Engineer: The target is periplasmic monoheme cytochrome c553 from Campylobacterales: MTTTKKILVSIAILGSITLFANSGESLYKACASCHGANGEKAALGKSEVIKGWDSKKVQNALHGYKDGTYGKVMKGVMKGQVARLSDEDIKALGDYIATFK

The starting minibinder is: SPEEEEARTFLEGMKEVLRETLREHRRNRRRNRGNRRALRELDEKLERTIREFRQLIRIFLRLNFPPETQRRLEREFMREFEEFLEEAMQ

Predicted complex (target, then binder):
């Protein structure tokens, strides 16, 4: 009884995590309004263009926005935008953005 | 709530960006003093930019909150944004 219940909970948690954390493309939909469909726009006319950034550079910037240590005039906008992203979300976003040509 | 605090941080960030945008707009108007066409184009660009800011605030709230909360926050944030804009445009 206890062992079976723990196994079912573990499977559900893993399945839920997979469903929530796996799509950089889906996560990017919230970013595209400011950054463009392929990262080609300077957000609000103020950000760097992120097209051409590799995944590590994106992840470092997003982590810095979350903790308030990165950015200038865009700091507040981006902090509010990325506050809910997990480490897995940030990696998925970084990997997706790195595919922009 | 923590989610509403994040949204307020976003709004304050938008205000900061708009403040900088307005400073740039004023500089550009001074550089083009006497050029009626350039001044009109600058003013039209600013109007488009402000409409974009309003839309981005609405999009953010719609993506991050259920309808009841989203509608309440939209009313509050738009009122605050318009008051800010009115003050900043002086």

Analyst: All structures and outcomes here are computed predictions, unconfirmed by measurement.

Engineer: How does the p.Thr9Ala variant bind compared with the starting design?

Analyst: It is predicted to bind more weakly. Thr9, on the binder's first helix, rests against target Lys79. Alanine offers less surface there, and the variant has no reliable placement on the target.

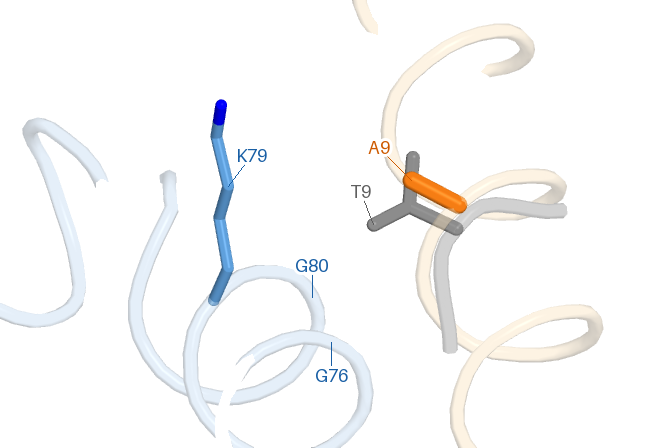
Binder change p.Thr9Ala beside target Gly76, Lys79 and Gly80, with the old side chain gray, the new one orange and target residues blue. Only one of the repeated predictions is pictured each time, with dashes for its possible hydrogen bonds; a bond that most other predictions lack is treated as absent in the text.

Engineer: What does p.Phe53Leu do to complex formation?

Analyst: Complex formation is predicted to be disfavoured. Phe53, on the binder's second helix, covers target Leu44. With leucine, no dependable arrangement emerges, so hydrophobicity alone seems insufficient.

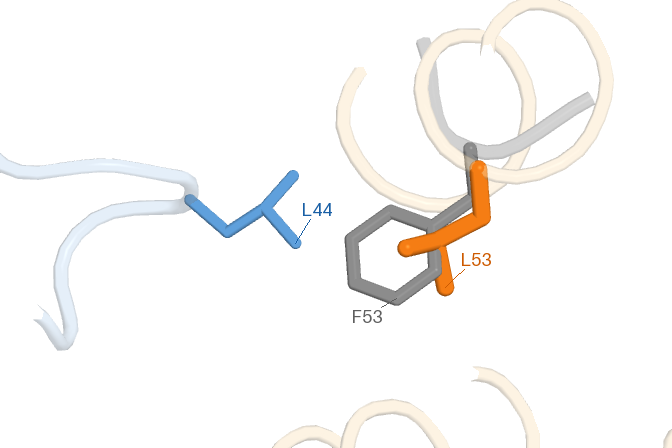
p.Phe53Leu beside target Leu44.

Engineer: Good or bad for binding: p.Phe60Tyr?

Analyst: Neither, by prediction, so the starting design remains the current lead. Both rings lie against target Gly80 and Gln81. Tyrosine adds a hydrogen bond to the Gly80 backbone, which may only repay the cost of taking its hydroxyl out of water.

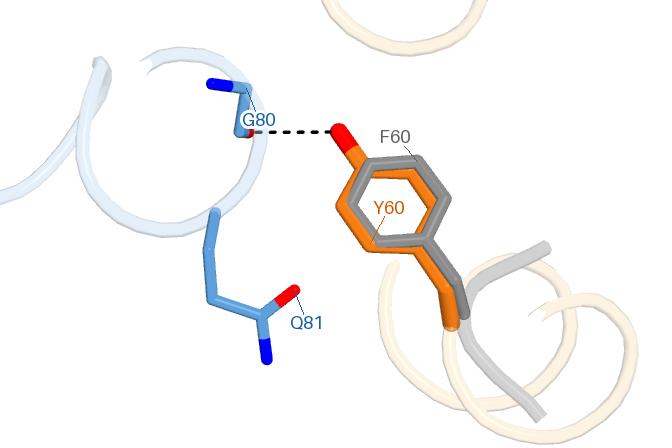
p.Phe60Tyr beside target Gly80 and Gln81.

Engineer: If the binder carries p.Phe53Met, does binding get stronger?

Analyst: Yes, it is expected to, and this becomes the current lead. Methionine still touches target Leu44, which binder Glu52 now also reaches, while binder Val17 meets target Met74. A flexible, unbranched chain may fit better than phenylalanine or leucine.

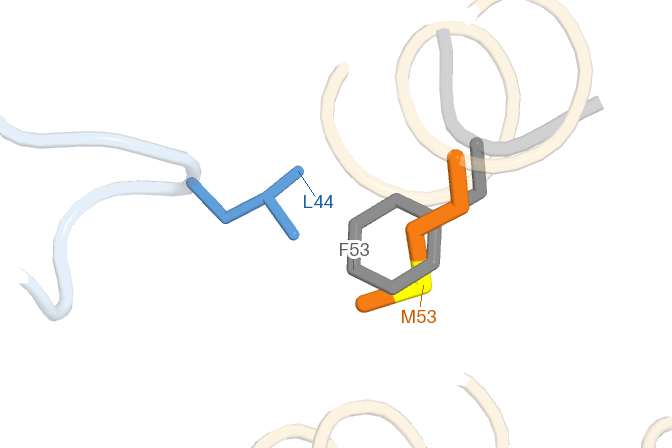
p.Phe53Met beside target Leu44.

Engineer: Does p.Glu6Trp + p.Leu63Val bind better or worse than the current lead?

Analyst: Worse, as modelled. Tryptophan stays against target Ala83 and Arg84 but gives up the salt bridge to Arg84, while valine keeps contact with target Ala30. The lost charge pair is a plausible cause, though the changes cannot be judged separately.

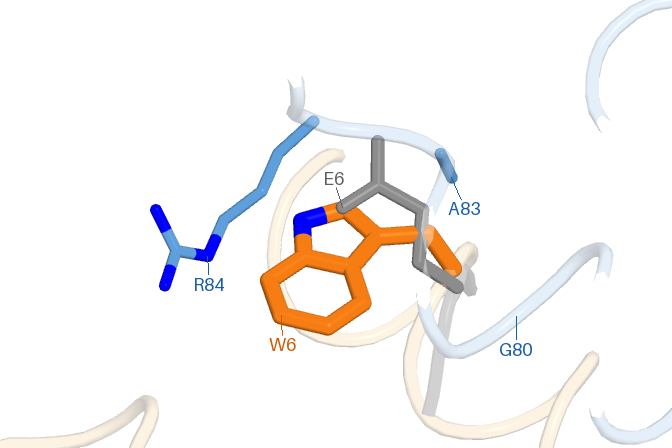
p.Glu6Trp beside target Gly80, Ala83 and Arg84.

Engineer: How does p.Phe60Trp compare with the current lead?

Analyst: It is predicted to bind far more weakly. Tryptophan hydrogen-bonds to target Gln81 but leaves target Gly80. The larger ring probably cannot lie as closely over the backbone that glycine exposes.

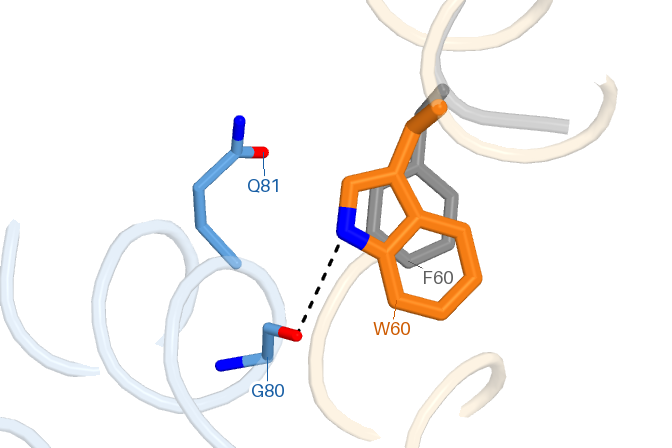
p.Phe60Trp beside target Gly80 and Gln81.

Engineer: What is the effect of p.Thr9Tyr on complex formation?

Analyst: It is predicted to be disfavoured. In the current lead, Thr9 touches target Lys79 and Gly80. Tyrosine retains only Lys79, and binder Glu6 loses its packing against target Arg84, suggesting the ring is too bulky here.

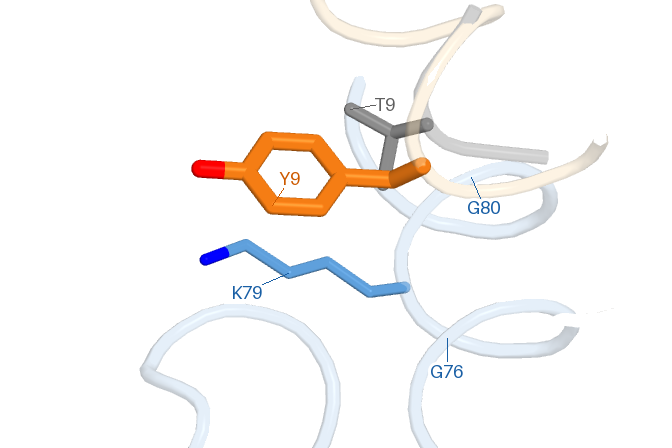
p.Thr9Tyr beside target Gly76, Lys79 and Gly80.

Engineer: Is p.Leu63Met good or bad for binding?

Analyst: Neither, as computed, so leucine stays. Methionine keeps the contact with target Ala30 and extends to target Lys29, apparently without benefit.

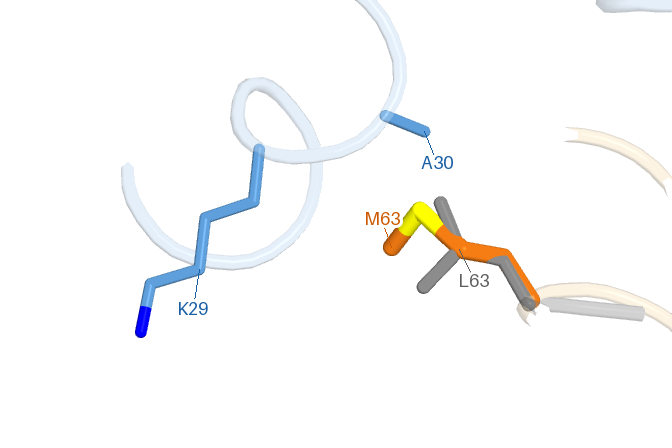
p.Leu63Met beside target Lys29 and Ala30.

Engineer: Would p.Phe10Ile strengthen binding?

Analyst: No, predicted binding weakens greatly. Binder Phe10 lies over target Val77 and Gly80, whereas isoleucine reaches only Gly80. Other losses include the salt bridge from binder Glu52 to target Lys41, so the ring may help seat both helices.

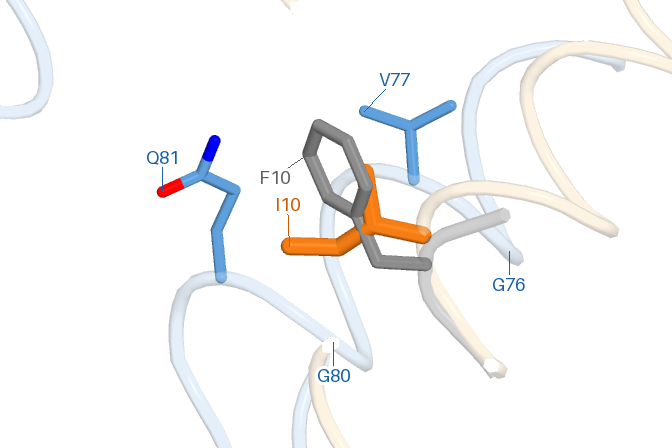
p.Phe10Ile beside target Gly76, Val77, Gly80 and Gln81.

Engineer: Better or worse than the current lead: p.Met14Glu?

Analyst: Far worse, by prediction. Binder Met14 nestles against target Leu44 and Val77, and the glutamate variant finds no convincing bound position. Burying a charge against those hydrophobic side chains is probably costly.

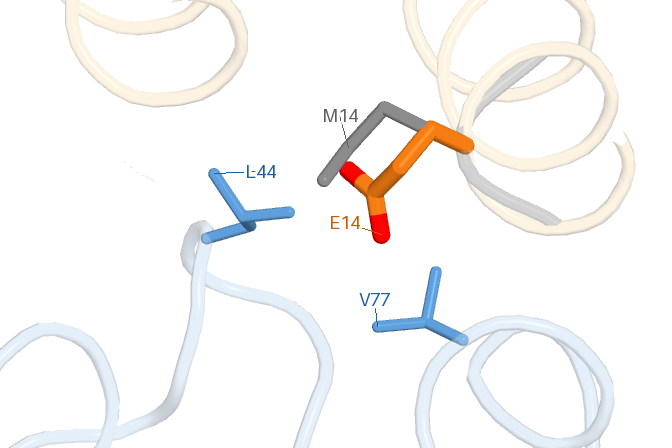
p.Met14Glu laid onto the earlier design's pose, beside target Leu44 and Val77.

Engineer: How does the p.Glu20Asp variant bind by comparison?

Analyst: It is modelled to bind more tightly and becomes the current lead. Aspartate preserves the contact with target Val73 and adds a salt bridge to target Lys46. The shorter chain seems to position the same charge better.

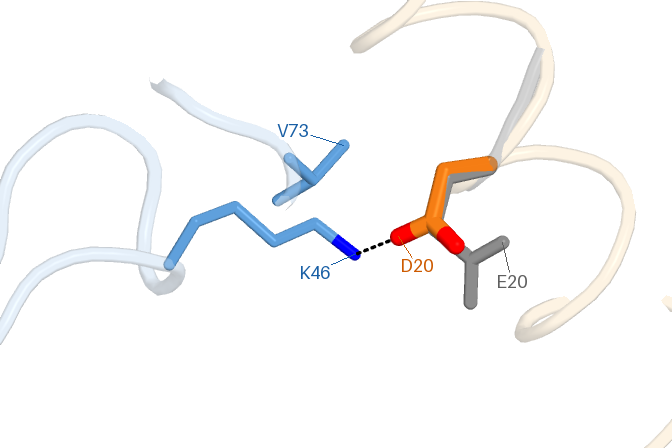
p.Glu20Asp beside target Lys46 and Val73, with the old binder laid onto the new pose.

Engineer: What happens to complex formation with p.Glu24Leu?

Analyst: It is predicted to be disfavoured. Binder Glu24 also forms a salt bridge with target Lys46, which leucine only grazes. That pairing appears to matter even with binder Asp20 present.

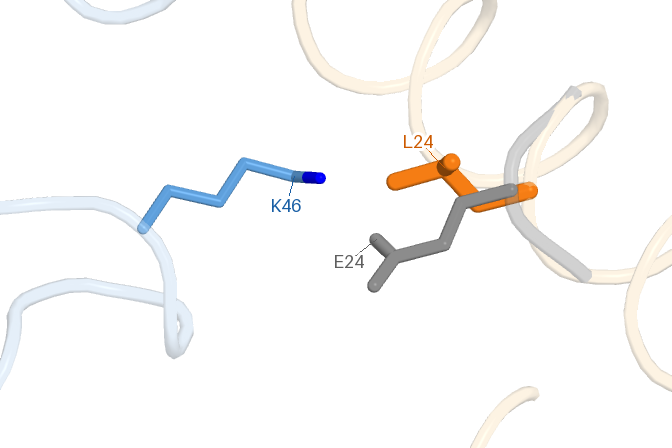
p.Glu24Leu beside target Lys46.

Engineer: Good or bad for binding: p.Thr9Met + p.Met14Gln?

Analyst: Very bad, as predicted. The original threonine meets target Lys79 and Gly80, and the original methionine target Leu44 and Val77, but the variant cannot be placed reliably. Bulk at binder position 9, polarity at 14, or both could be responsible.

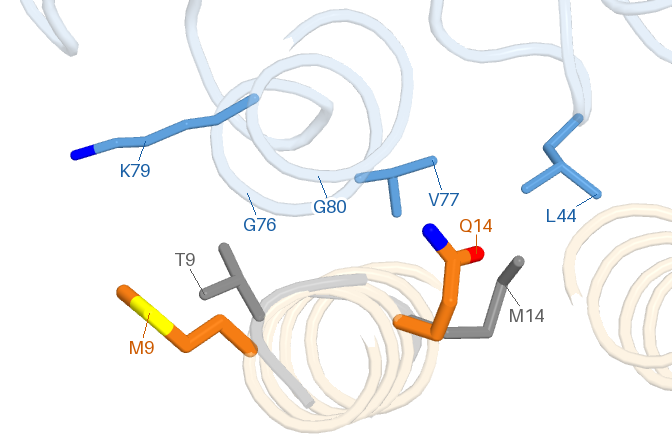
p.Thr9Met + p.Met14Gln laid onto the earlier design's pose, beside target Leu44, Gly76, Val77, Lys79 and Gly80.

Engineer: With p.Met14Tyr, does binding get stronger?

Analyst: No, it is expected to weaken sharply. Tyrosine still touches target Leu44 and Val77, but binder Thr9 comes off target Lys79, and binder Phe60 off target Gly80. The rigid ring may wedge the surfaces apart.

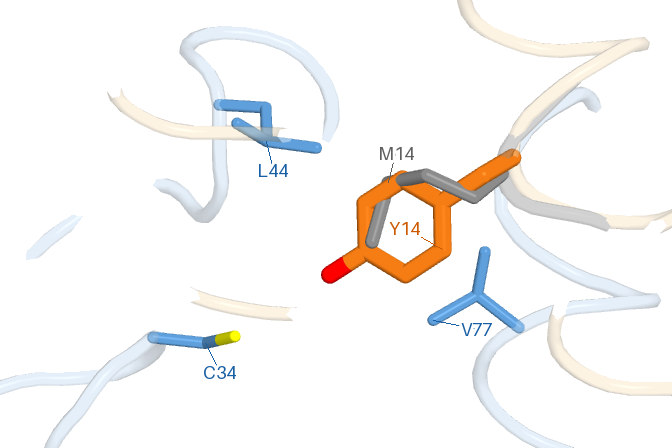
p.Met14Tyr beside target Cys34, Leu44 and Val77.

Engineer: Would p.Met14Leu + p.Glu16Phe bind better or worse?

Analyst: Worse, as computed. Phenylalanine settles against target Val73, which glutamate hardly reaches, while leucine keeps target Val77 but loses Leu44. Binder Glu52 and Leu56 also lose that target leucine. Uncovering it may outweigh the gain, though neither change is isolated.

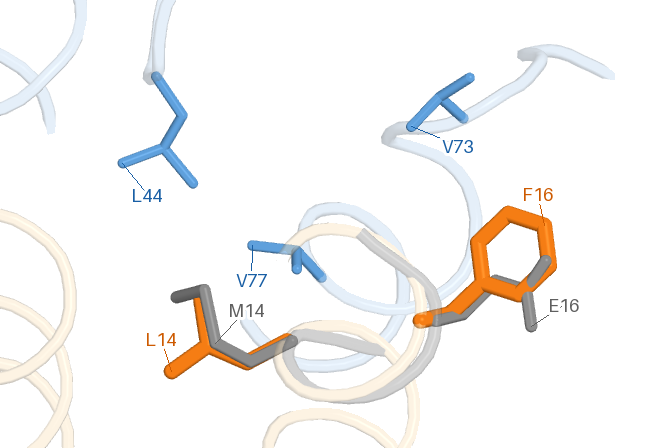
p.Met14Leu + p.Glu16Phe beside target Leu44, Val73 and Val77.

Engineer: How does p.Val17Leu bind relative to the current lead?

Analyst: It is predicted to bind far more weakly. Binder Val17 fits against target Val73 and Met74, and leucine yields no trustworthy arrangement. There is probably too little room for a longer side chain.

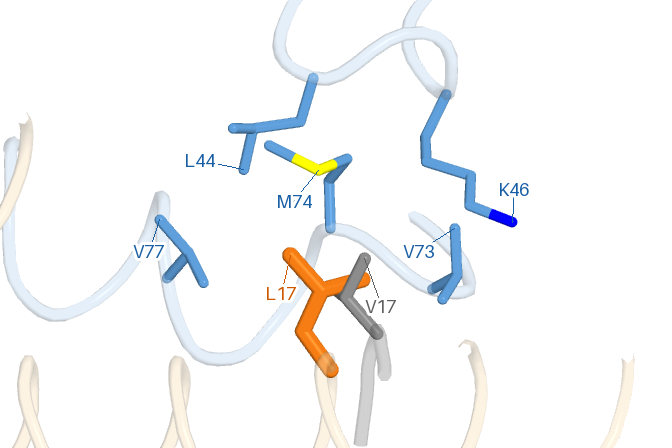
p.Val17Leu beside target Leu44, Lys46, Val73, Met74 and Val77.

Engineer: How does p.Phe10Tyr + p.Asn64Arg affect complex formation?

Analyst: It is predicted to be favoured, and both changes enter the current lead. Tyrosine keeps a ring on target Val77. Where asparagine only brushes target Arg84, arginine hydrogen-bonds to the backbone of target Gln81. That bond may help, but this round cannot credit either change alone.

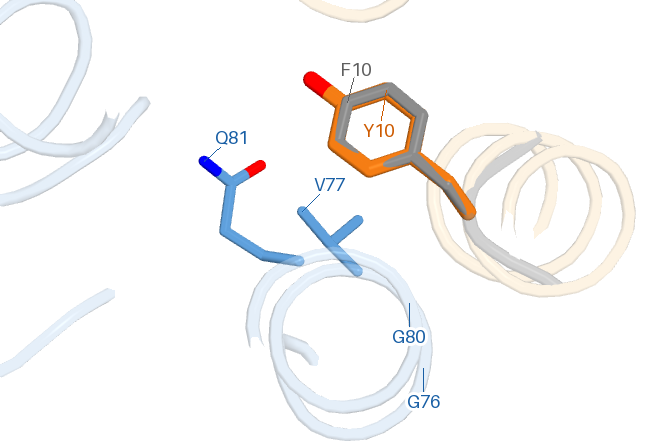
p.Phe10Tyr beside target Gly76, Val77, Gly80 and Gln81.

Engineer: Is p.Glu6Asp good or bad for binding?

Analyst: Good, by prediction, making this the current lead. Both acids touch target Ala83 and form a salt bridge with target Arg84, so the contacts do not explain the gain.

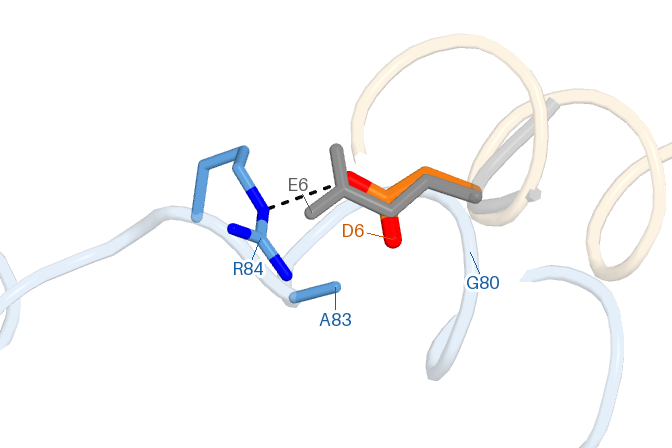
p.Glu6Asp beside target Gly80, Ala83 and Arg84.

Engineer: If the binder carries p.Gly13Ser, does binding strengthen?

Analyst: No, modelled binding is much weaker. Serine presses on target Gly76 and Val77, which glycine scarcely touches. Despite new contacts elsewhere, binder Asp6 loses target Ala83 and Arg84, salt bridge included. Even a small side chain may shift the helix.

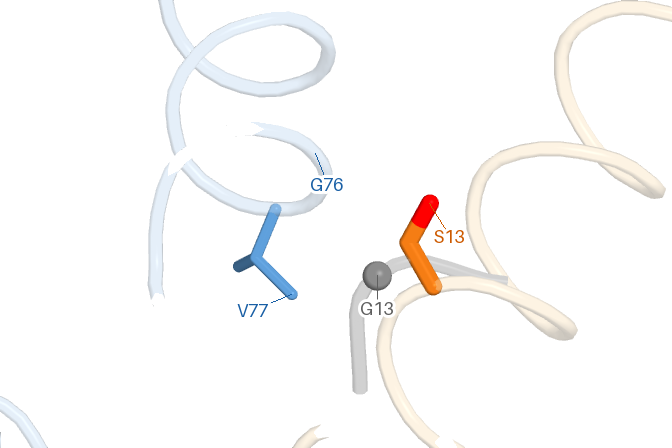
p.Gly13Ser beside target Gly76 and Val77.

Engineer: Which design is best overall?

Analyst: The one carrying p.Glu6Asp + p.Phe10Tyr + p.Glu20Asp + p.Phe53Met + p.Asn64Arg. It is predicted to bind far better than the start, with a confidently modelled interface.

Its sequence is: SPEEEDARTYLEGMKEVLRDTLREHRRNRRRNRGNRRALRELDEKLERTIREMRQLIRIFLRLRFPPETQRRLEREFMREFEEFLEEAMQ

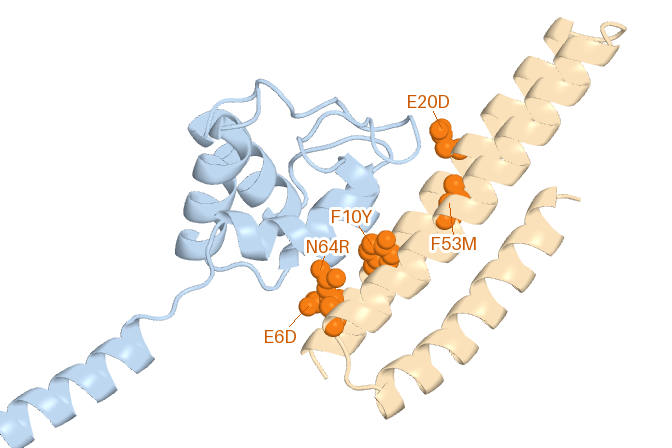
The whole final complex, with the target pale blue, the binder pale orange and side chains that differ from the start as orange spheres.

Engineer: What does this target want from a binder?

Analyst: The predictions favour a closely fitted hydrophobic centre. On the binder's first helix, that means an aromatic ring at position 10 over target Val77, methionine at 14 against target Leu44 and Val77, and valine at 17 against target Val73 and Met74. Threonine at 9 and glycine at 13 suit the close approach to the target helix.

On the second helix, they favour methionine at 53 on target Leu44, phenylalanine or tyrosine at 60 over target Gly80 and Gln81, and leucine or methionine at 63 on target Ala30. Binder Arg64 is supported only together with Tyr10. Binder Leu56 and Ile59 also make contact but are never varied.

Around that centre, they favour acids facing the target's basic residues: binder Asp6 with Arg84, Asp20 and Glu24 with Lys46, and possibly the unvaried Glu52 with Lys41.

They argue against extra bulk at binder positions 9, 13, 17 and 60, a charge or ring at 14, alanine at 9, isoleucine at 10, and leucine at 24 or 53. An added contact is no guarantee of better predicted binding, especially when it displaces existing ones.